Scientist: The target is a PEPxxWA-CTERM sorting domain-containing protein from Phenylobacterium, possibly a single domain of it.
Target sequence: MNLNMIGFAALFSAAVVASPASANFAVDTGMPLANDIQLSKSQSLAGYFTLASALEVSSVEGFISGLDSVGTITIYSDAAVPAASNTLFSANFAILSSAGAWQGVFGQKWKLAAGSYWVGFSNSGNGNFMKGFAPTPLPQYAFSTGSSWTLDDPSSAASAIGVRIDGNRYVAAVPEPASWTMMIAGFGAIGGVLRTRRRKAEVFLLAGAAGHGHSEGGLSV
Starting binder, a 92-residue minibinder: LSLLRLSRRERRRIFRSRASSQLEHLARADGIPLASVGPGFSADSEPESDEEYSDLFASALQRFRDAGASQESLNEFQQLVFEILERAEAAQ

The two are predicted to dock like this:
Amino acid sequence: MNLNMIGFAALFSAAVVASPASANFAVDTGMPLANDIQLSKSQSLAGYFTLASALEVSSVEGFISGLDSVGTITIYSDAAVPAASNTLFSANFAILSSAGAWQGVFGQKWKLAAGSYWVGFSNSGNGNFMKGFAPTPLPQYAFSTGSSWTLDDPSSAASAIGVRIDGNRYVAAVPEPASWTMMIAGFGAIGGVLRTRRRKAEVFLLAGAAGHGHSEGGLSV
Amino acid sequence: LSLLRLSRRERRRIFRSRASSQLEHLARADGIPLASVGPGFSADSEPESDEEYSDLFASALQRFRDAGASQESLNEFQQLVFEILERAEAAQ
């Protein structure tokens, strides 16, 4: 009995139980099928993904074939395309010679809030490929042949490289001291202005900092 | 190491033995049955090229991952394999 055509349609809210991508990957394109795309010194590849909740990423894998090399996996913050200025995390990994295998980084502790990101793959050598036609493609792909990135046609299954991302969900920290710090800093700034006179504060700040030592409870910033 | 005078075939055997021993150690540490990761580094057939060695390592890593290896163990195995391949290239 193959219930994938009927059972899955009925109860997707309860499908947390039936998460059919169920190797516990937070992102899983499935096994890419065909269309070797160059991953080389001159071409990097990326996929766009979304996290419904915060994730501490432990592994990032691409499906990579060809010769031995050194690859790099990079996580970029949300943007129209990847950009070096948007790099959040990056790590090198050994690309092992093969006809095709899931390869990447493991044992990472990369904390990502809920939201959207790019995962990029680059290569220090030549002679490697990533297959396309992943059965559960990411919403968007891109490639780079230089310093800039170009979006792939979103309808092109041939560009849909295989990506797997795993990690542990965590509760993102509430920005606790930021509110306190802003309130305390604001209060301190108002108090400082009233005491030190505005534009002449340069001399007063030097002497005032030493002489005013008012302890208004351990605030600062 | 003192591997400079050994044949390429004998160096491959030594390196394969190291990888097999480490894989067994890490599998036991993670509570993974050794049968689940396969006998891939036993001498059923000697790889004929460096590409065949790398394919054995890539396959072993994938099976170890699929068998539920911890992220720490996957990272340690990958680092050993990288070191082995670097040393094999340096010996040429």
């Amino acid at each position: 009995m193959n219930l994938n055509m009927i059972g899955f349609a009925a109860l997707f809210s309860a499908a947390v139980v039936a998460s059919p991508a169920s190797a516990n990957f937070a992102v899983d394109t499935g096994m890419p099928l065909a269309n070797d795309i160059q991953l080389s010194k001159s071409q990097s590849l990326a996929g766009y993904f979304t996290l419904a909740s915060a994730l501490e990423v432990s592994s990032v894998e691409g499906f990579i074939s060809g010769l031995d090399s050194v690859g790099t996996i990079t996580i970029y913050s949300d943007a129209a395309v990847p950009a070096a200025s948007n790099t959040l995390f990056s790590a090198n990994f050994a690309i092992l010679s093969s006809a095709g295998a899931w390869q990447g980084v493991f044992g990472q502790k990369w904390k990502l809030a809920a939201g959207s990101y790019w995962v990029g793959f680059s290569n220090s050598g030549n002679g490697n490929f990533m297959k396309g036609f992943a059965p559960t493609p990411l919403p968007q792909y891109a490639f780079s042949t230089g310093s800039s990135w170009t979006l792939d046609d979103p309808s092109s299954a041939a560009s849909a490289i295989g990506v797997r991302i795993d990690g542990n969900r965590y509760v993102a920290a509430v920005p606790e001291p930021a509110s306190w710090t802003m309130m305390i800093a604001g209060f301190g700034a108002i108090g400082g202005v009233l005491r030190t006179r505005r534009r002449k504060a340069e001399v007063f700040l030097l002497a005032g900092a030493a002489g005013h030592g008012h302890s208004e409870g351990g605030l600062s910033v | 190491l003192s591997l400079l005078r050994l044949s390429r075939r004998e160096r491959r055997r030594i390196f394969r033995s190291r990888a097999s021993s480490q894989l067994e150690h890490l599998a036991r540490a993670d509570g993974i049955p050794l049968a689940s990761v396969g006998p891939g580094f036993s001498a059923d057939s000697e790889p004929e090229s460096d590409e065949e060695y790398s394919d054995l390592f890539a396959s072993a890593l994938q099976r170890f991952r699929d068998a539920g290896a911890s992220q720490e163990s996957l990272n340690e195995f990958q680092q050993l394999v990288f070191e082995i391949l670097e040393r094999a290239e340096a010996a040429q």
Every structure and every binding outcome we discuss is a computer prediction; none of these binders has been made or tested. Would Ala58Lys, on the binder's helix 2, hurt how this binder sticks to the target?

Colleague: Yes, it's predicted to hurt. In the starting design, Ala58 rests against the target's Leu96. The model gives no trustworthy placement for the lysine version, so its new contacts can't be read. A likely reason is that a long, charged side chain suits a spot beside a greasy leucine poorly. The starting design stays the current lead.

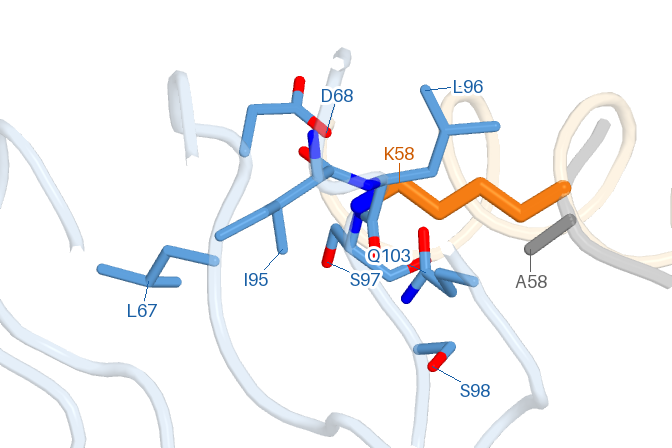
Close-up of Ala58Lys, with the old side chain in gray, the new one in orange and target residues in blue, including Leu96, Ser97 and Ser98; the variant is laid onto the earlier design's pose. Only one of the repeated predictions is pictured each time, with dashes for its possible hydrogen bonds; the text goes by what most predictions agree on, which may be fewer bonds.

Scientist: Back to Ala58, then. Identify the impact of Phe82Ile, on helix 3, on the binding strength of this binder.

Colleague: Predicted binding strength increases. Phe82 touches the target's Val70 and Ala94; Ile82 touches both and also Asn92 and Phe93. Nearby, the binder's Gln78 trades the target's Phe106 for Phe93 and Ala94, while Arg65 loses a salt bridge with Asp166 and Val81 loses Leu96. The compact aliphatic side chain probably suits this mostly nonpolar patch better than the large ring. Ile82 is carried forward in the new current lead.

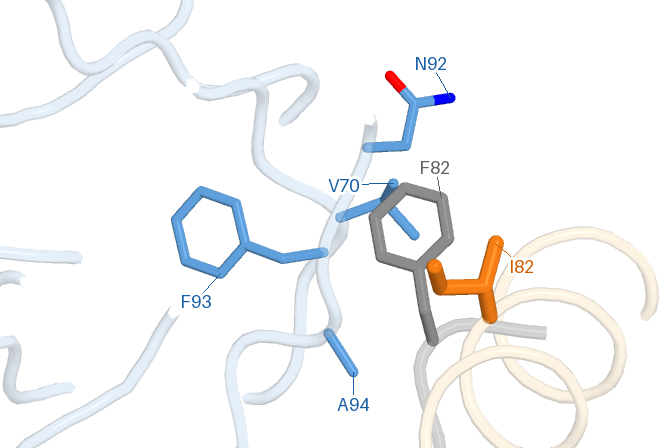
Close-up of Phe82Ile with the target's Val70, Asn92, Phe93 and Ala94, the old binder laid onto the new pose.

Scientist: With Ile82 in place, is binding gained or reduced with Gln71Leu, also on helix 3?

Colleague: Reduced, and by a large margin, according to the prediction. Gln71 lies against the target's Ser58 and Phe106, and its side chain hydrogen-bonds to the backbone of Gly107. No reliable placement comes out for Leu71. Leucine is similar in size but can't form that hydrogen bond, so the lost polarity is the likely problem. Gln71 stays.

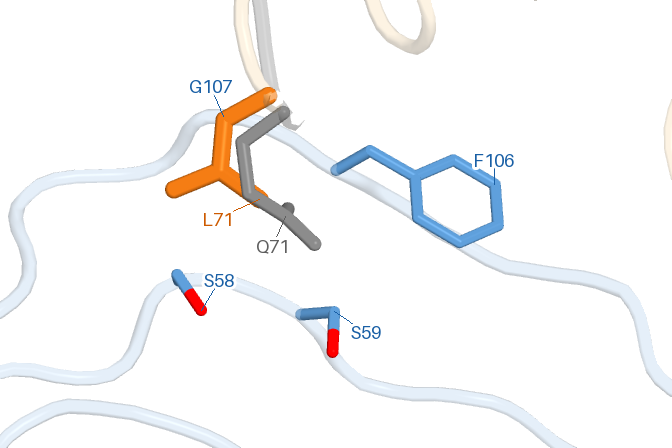
Close-up of Gln71Leu with the target's Ser58, Ser59, Phe106 and Gly107, the variant laid onto the earlier design's pose.

Scientist: Does the Leu85Asp variant, further along helix 3, outperform the current lead at binding?

Colleague: No, it's predicted to underperform badly. Leu85 sits against the target's Asp68, Ser69 and Val70. The aspartate version again has no dependable pose, but the chemistry looks unfavorable: it swaps a greasy side chain for a negative charge, close to the target's own negative Asp68. Leu85 is kept.

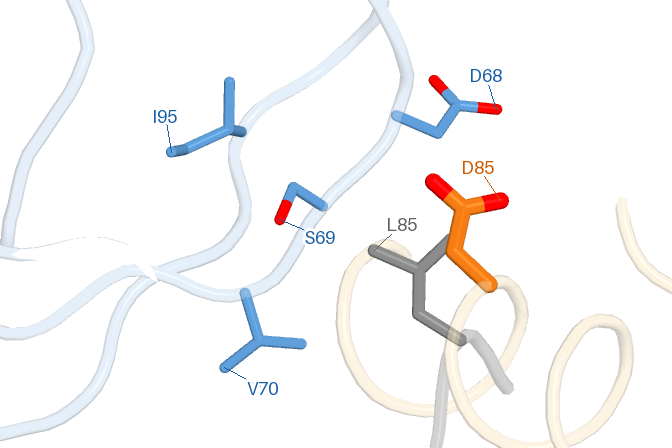
Close-up of Leu85Asp with the target's Asp68, Ser69, Val70 and Ile95, the variant laid onto the earlier design's pose.

Scientist: Is the Gln79Glu variant, on the same helix, predicted to strengthen or weaken binding to the target?

Colleague: Predicted to weaken it. That isn't obvious from the contacts: Gln79 only grazes the target's Asn92, and Glu79 reaches nothing consistently. Two neighbors also lose a little, Ile82 its touch on Asn92 and Leu85 its touch on Val70. Those small losses fit the direction of the result but don't fully explain it. The current lead is unchanged.

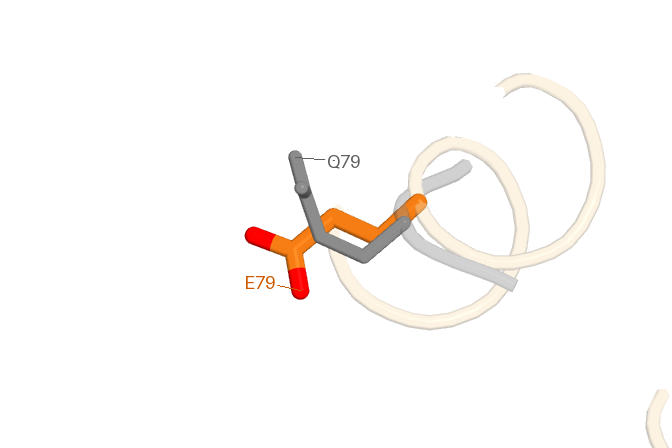
Close-up of Gln79Glu, the old binder laid onto the new pose, with no target residue close enough to be drawn.

Scientist: Position 58 again, now with a different residue. Would Ala58Gly hurt how this binder sticks to the target?

Colleague: No, it should help, and by a lot in the prediction. Ala58 lightly touches the target's Leu96, Ser97, Ser98 and Ala101, and Gly58 keeps only a light touch on Leu96. The gains are at its neighbors: Glu51 now reaches Ser98, and Asp55's side chain hydrogen-bonds to both the backbone and the side chain of Ser98. Arg65, Gln78 and Val81 each drop a contact. Perhaps removing the methyl group makes room for helix 2 to settle against the target. The current lead now carries Gly58 and Ile82.

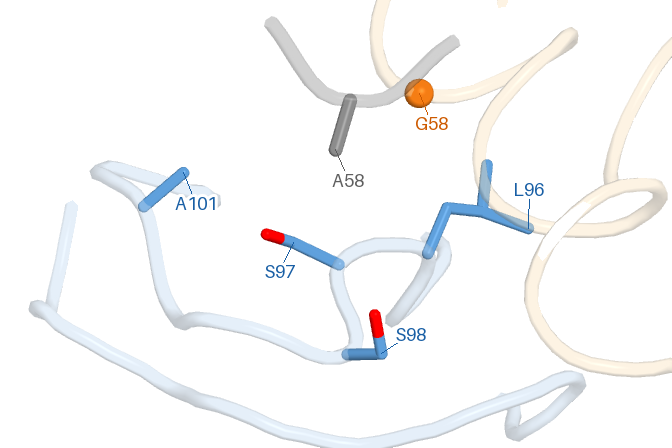
Close-up of Ala58Gly with the target's Leu96, Ser97, Ser98 and Ala101.

Scientist: Identify the impact of Leu85Ile on the binding strength of this binder.

Colleague: Predicted binding strength increases. Leu85 currently touches the target's Asp68 and Leu96, whereas Ile85 touches Asp68, Ser69 and Val70. Elsewhere, the side chain of Ser54 gains a hydrogen bond to the backbone of Leu96, and Gln78 regains Ala94. Both side chains are greasy and equal in size, so the difference is probably one of shape. Ile85 joins Gly58 and Ile82 in the current lead.

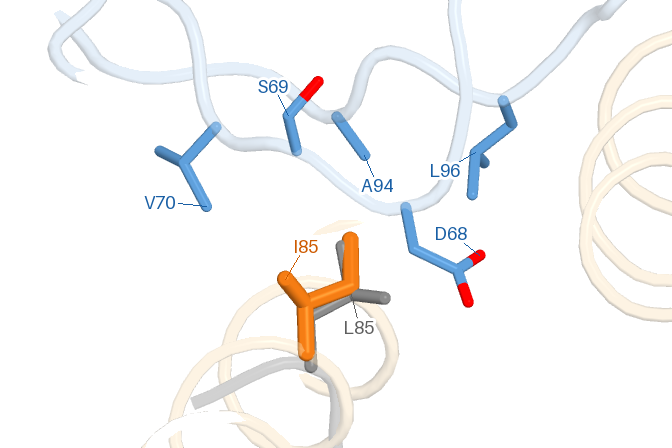
Close-up of Leu85Ile with the target's Asp68, Ser69, Val70, Ala94 and Leu96.

Scientist: Is binding gained or reduced with Gln78Asn, on helix 3?

Colleague: Reduced, with a large predicted drop. Gln78 lies against the target's Phe93 and Ala94, and its side chain hydrogen-bonds to the backbones of Ala94 and Gly104. Asn78 keeps both hydrogen bonds and Phe93 but loses its packing against Ala94. Over on helix 2, Ser54 loses its hydrogen bonds to the backbones of Asp68 and Leu96. Asparagine has the same amide on a shorter side chain, so reach is the likely issue. Gln78 stays.

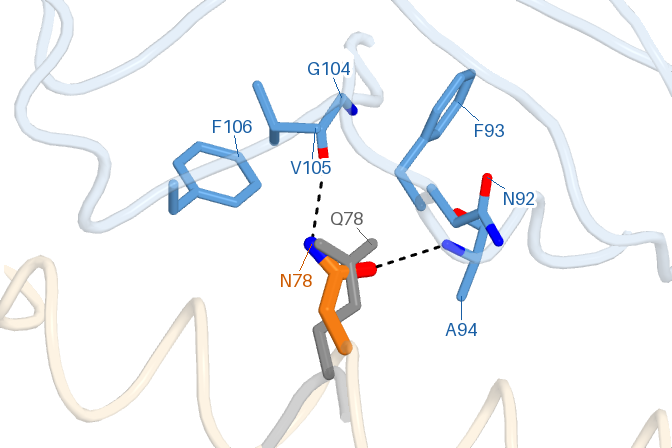
Close-up of Gln78Asn with target residues including Phe93, Ala94, Gly104 and Phe106.

Scientist: Does the Glu89Lys variant, near the end of helix 3, outperform the current lead at binding?

Colleague: No, they're predicted to perform alike. Neither Glu89 nor Lys89 makes a lasting contact with the target, so even a full reversal of charge has little to act on here. The current lead keeps Glu89.

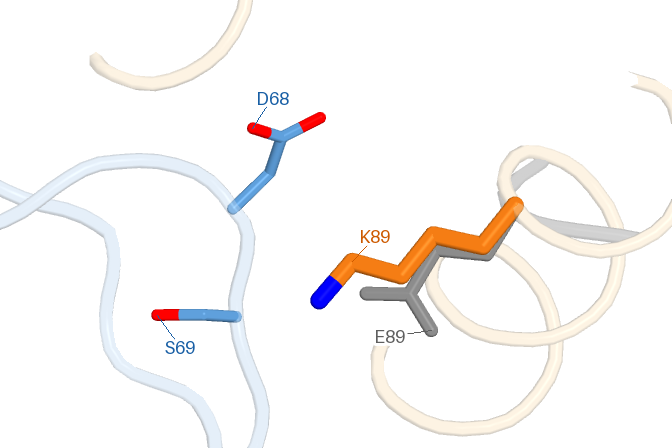
Close-up of Glu89Lys with the target's Asp68 and Ser69.

Scientist: Is the Arg65Val variant, on helix 2, predicted to strengthen or weaken binding to the target?

Colleague: Predicted to weaken it severely. Arg65 forms a salt bridge with the target's Glu61 and lies along Phe106, though it also sits near the positive Arg164. Val65 keeps Phe106 but can't pair with Glu61. The whole predicted pose moves too: Glu51 loses Leu67 and Ser98, Ser54 loses Leu67, and Asp55 ends up near the like-charged Asp68. Losing the positive charge opposite Glu61 is the likeliest cause. Arg65 stays.

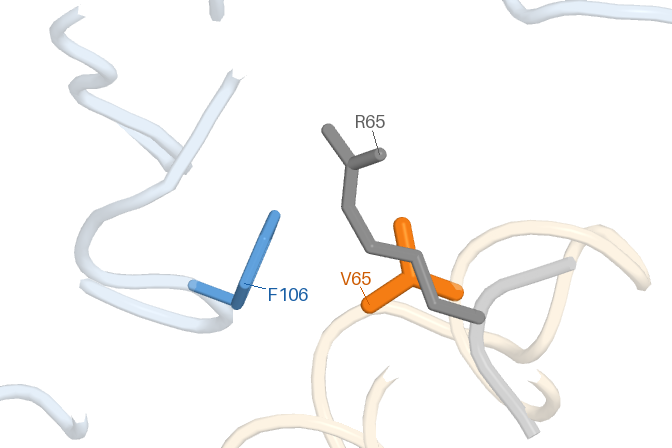
Close-up of Arg65Val with the target's Phe106, the old binder laid onto the new pose.

Scientist: Would Glu51Ala, at the start of helix 2, hurt how this binder sticks to the target?

Colleague: No, likely no real effect. Glu51 rests on the target's Leu67 and Ser98, and Ala51 only brushes them. Ser54 also loses its hydrogen bond to the backbone of Leu96. The prediction absorbs both losses, which suggests that neither contact carries much weight alone. The current lead is unchanged.

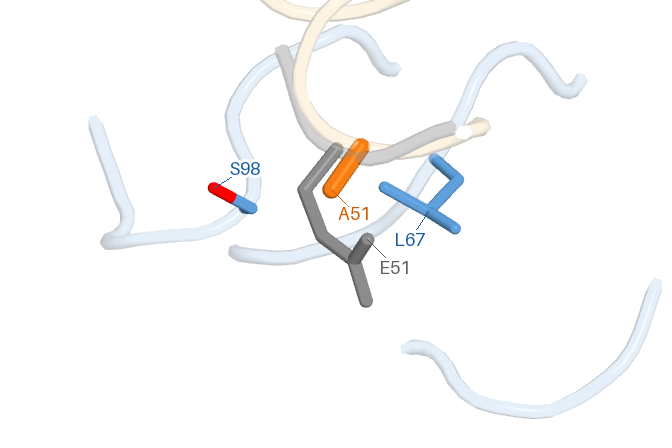
Close-up of Glu51Ala with the target's Leu67 and Ser98.

Scientist: Identify the impact of Gln62Arg, on helix 2, on the binding strength of this binder.

Colleague: Predicted binding strength is essentially unaffected. Gln62 just skims the target's Ala101. Arg62 settles against Ala101 and its side chain hydrogen-bonds to the backbone of Leu96, but Ser54 gives up its own hydrogen bond to that same backbone. One plausible reading is that the gain and the loss cancel. Gln62 remains.

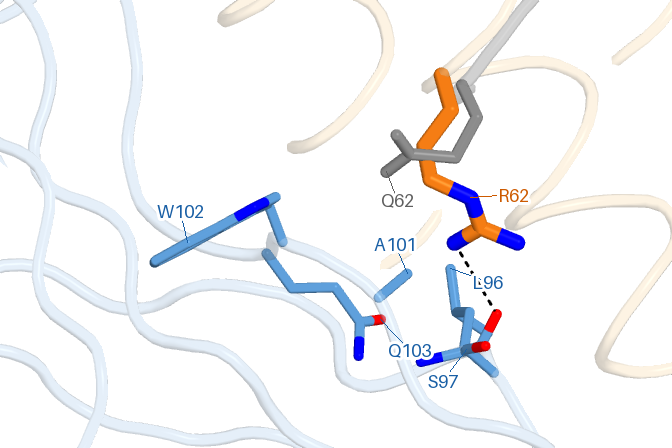
Close-up of Gln62Arg with target residues including Leu96, Ser97 and Ala101.

Scientist: Is binding gained or reduced with Pro39Glu, in a loop?

Colleague: Neither; it's predicted to be unchanged. Proline and glutamate differ greatly, but neither holds any contact with the target at this position, so there is little for the mutation to alter. Pro39 stays in the current lead.

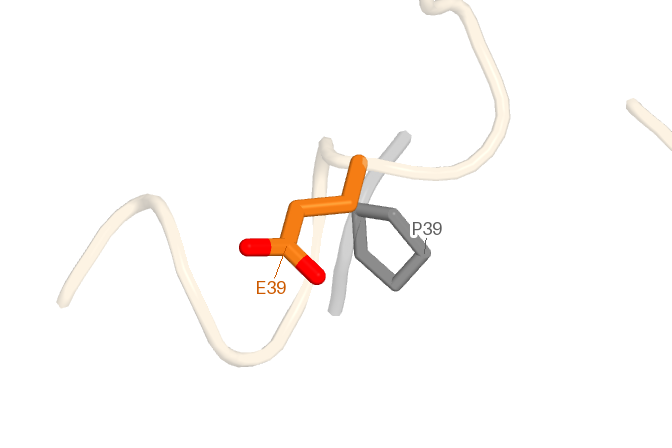
Close-up of Pro39Glu, with no target residue close enough to be drawn.

Scientist: Does the Glu72Lys variant, on helix 3, outperform the current lead at binding?

Colleague: No, the two are predicted to perform alike. Glu72 forms a salt bridge with the target's Lys109, and Lys72, with the same charge as Lys109, makes no stable contact. Losing an ion pair might be expected to cost something, so this one probably contributes little. Glu72 is kept.

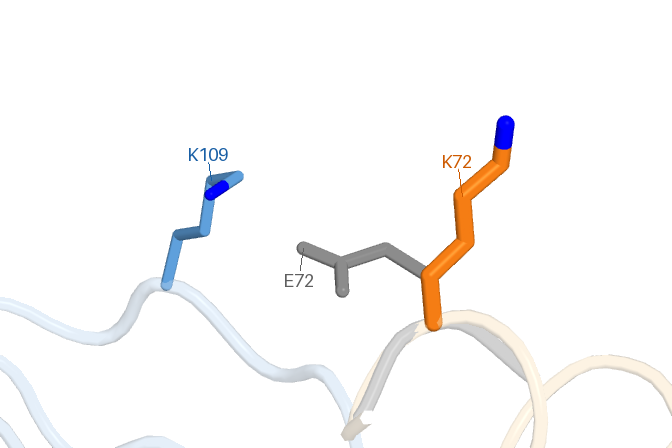
Close-up of Glu72Lys with the target's Lys109.

Scientist: Is the Ser17Glu variant, on helix 1, predicted to strengthen or weaken binding to the target?

Colleague: Neither; predicted binding stays about the same. Helix 1 has no listed contact with the target, and neither Ser17 nor Glu17 touches it, so the added charge has no partner there. The current lead keeps Ser17.

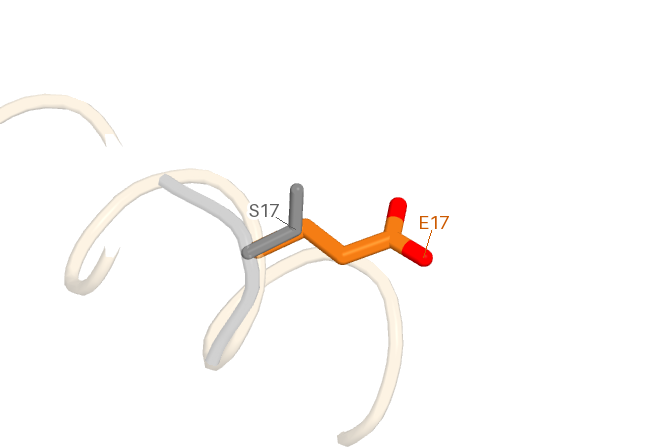
Close-up of Ser17Glu, with no target residue close enough to be drawn.

Scientist: Would Phe57Leu, on helix 2, hurt how this binder sticks to the target?

Colleague: Yes, it's predicted to hurt. Both Phe57 and Leu57 lie against the target's Leu96. Glu51 gains a hydrogen bond to Ser98, while Ser54 loses the one to the backbone of Leu96, a loss that also appears in candidates predicted to bind as well as the lead. The smaller, non-aromatic side chain probably covers Leu96 less well. Phe57 stays.

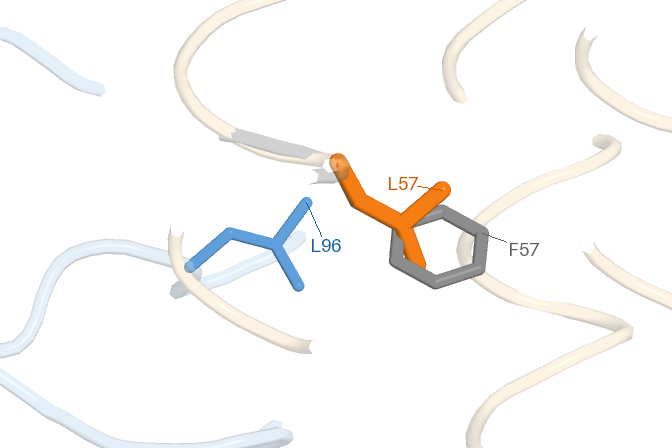
Close-up of Phe57Leu with the target's Leu96.

Scientist: Identify the impact of Ile85Tyr on the binding strength of this binder.

Colleague: Predicted binding strength decreases. Tyr85 keeps Ile85's contacts with the target's Asp68, Ser69 and Val70, and its side chain even adds a hydrogen bond to the backbone of Asp68. Its neighbors pay, though: Ser54 loses its hydrogen bond to that backbone, Gln78 loses Ala94 and Ile82 loses Val70. The bulkier ring probably crowds them. Ile85 is retained.

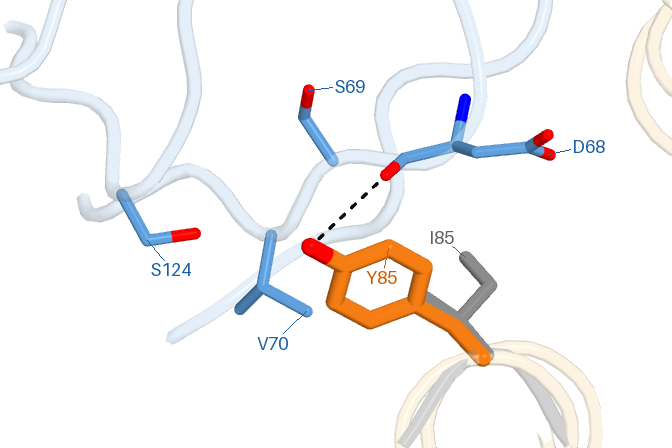
Close-up of Ile85Tyr with the target's Asp68, Ser69, Val70 and Ser124, the old binder laid onto the new pose.

Scientist: Is binding gained or reduced with Gln78Glu?

Colleague: Reduced, again by a large predicted margin. Glu78 still touches the target's Phe93 and Ala94, adds Phe106, and keeps the hydrogen bond to the backbone of Ala94, but it loses the one to Gly104. The predicted pose also shifts, and Glu51 and Ser54 lose contacts with Leu67 and Ser98 between them. Glutamate is nearly the same size as glutamine, so the negative charge is the likely culprit. Gln78 stays.

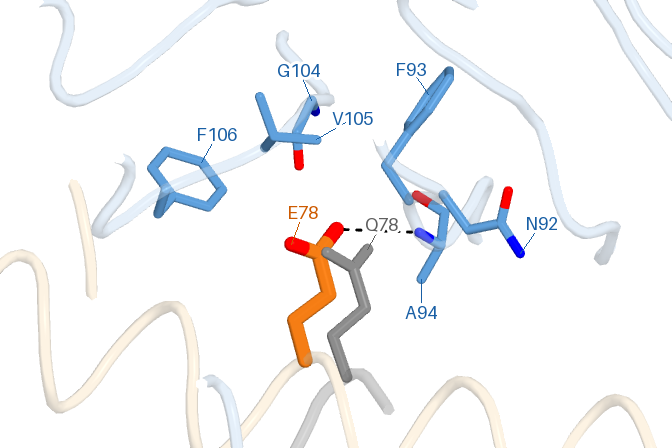
Close-up of Gln78Glu with target residues including Phe93, Ala94, Gly104 and Phe106.

Scientist: So which design is the best overall?

Colleague: The starting binder with Ala58Gly, Phe82Ile and Leu85Ile, predicted to bind far better than the start.
Best design: LSLLRLSRRERRRIFRSRASSQLEHLARADGIPLASVGPGFSADSEPESDEEYSDLFGSALQRFRDAGASQESLNEFQQLVIEIIERAEAAQ

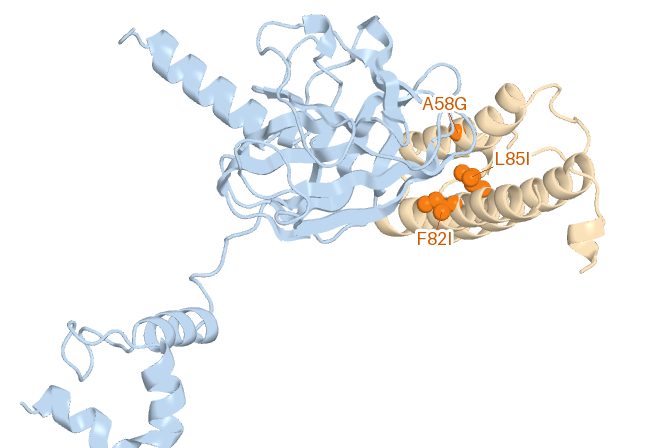
The whole final complex, with the target in pale blue, the binder in pale orange and the side chains that differ from the start as orange spheres.

Scientist: What does this target want from a binder?

Colleague: The predictions favor two helices that do different jobs. On helix 3, positions 82 and 85 face a largely nonpolar strand surface around the target's Val70 and Ala94, and isoleucine is the best residue tried at both. At 85, leucine is somewhat worse, tyrosine is worse than isoleucine, and aspartate is far worse than leucine. Positions 71 and 78 want glutamine, which combines nonpolar contact with hydrogen bonds to the target's backbone. Leucine at 71 is strongly disfavored, as are a shorter amide or a negative charge at 78.

On helix 2, position 65 wants a positive charge to face the target's Glu61, position 57 prefers phenylalanine to leucine against Leu96, and position 58 wants to be tiny: glycine beats alanine, and lysine is worse than alanine.

Scientist: And where is there freedom?

Colleague: Positions 17, 39 and 89 don't touch the target, and the single swap tried at each changes little. Positions 51, 62 and 72 do touch it, yet also tolerate the one mutation tried. Position 79 is a caution: glutamate is predicted to hurt there, although the contacts barely say why. Ser54, Asp55, Leu74, Asn75 and Val81 also meet the target, but none was mutated, so their importance remains open.

What the predictions advise avoiding is a negative charge at 78 or 85, bulk at 58, and the loss of the polar or charged groups at 71 and 65. Counting contacts alone is a poor guide: Tyr85 gains a hydrogen bond and is still predicted to bind less well, while Gly58 touches less itself and is predicted to bind far better.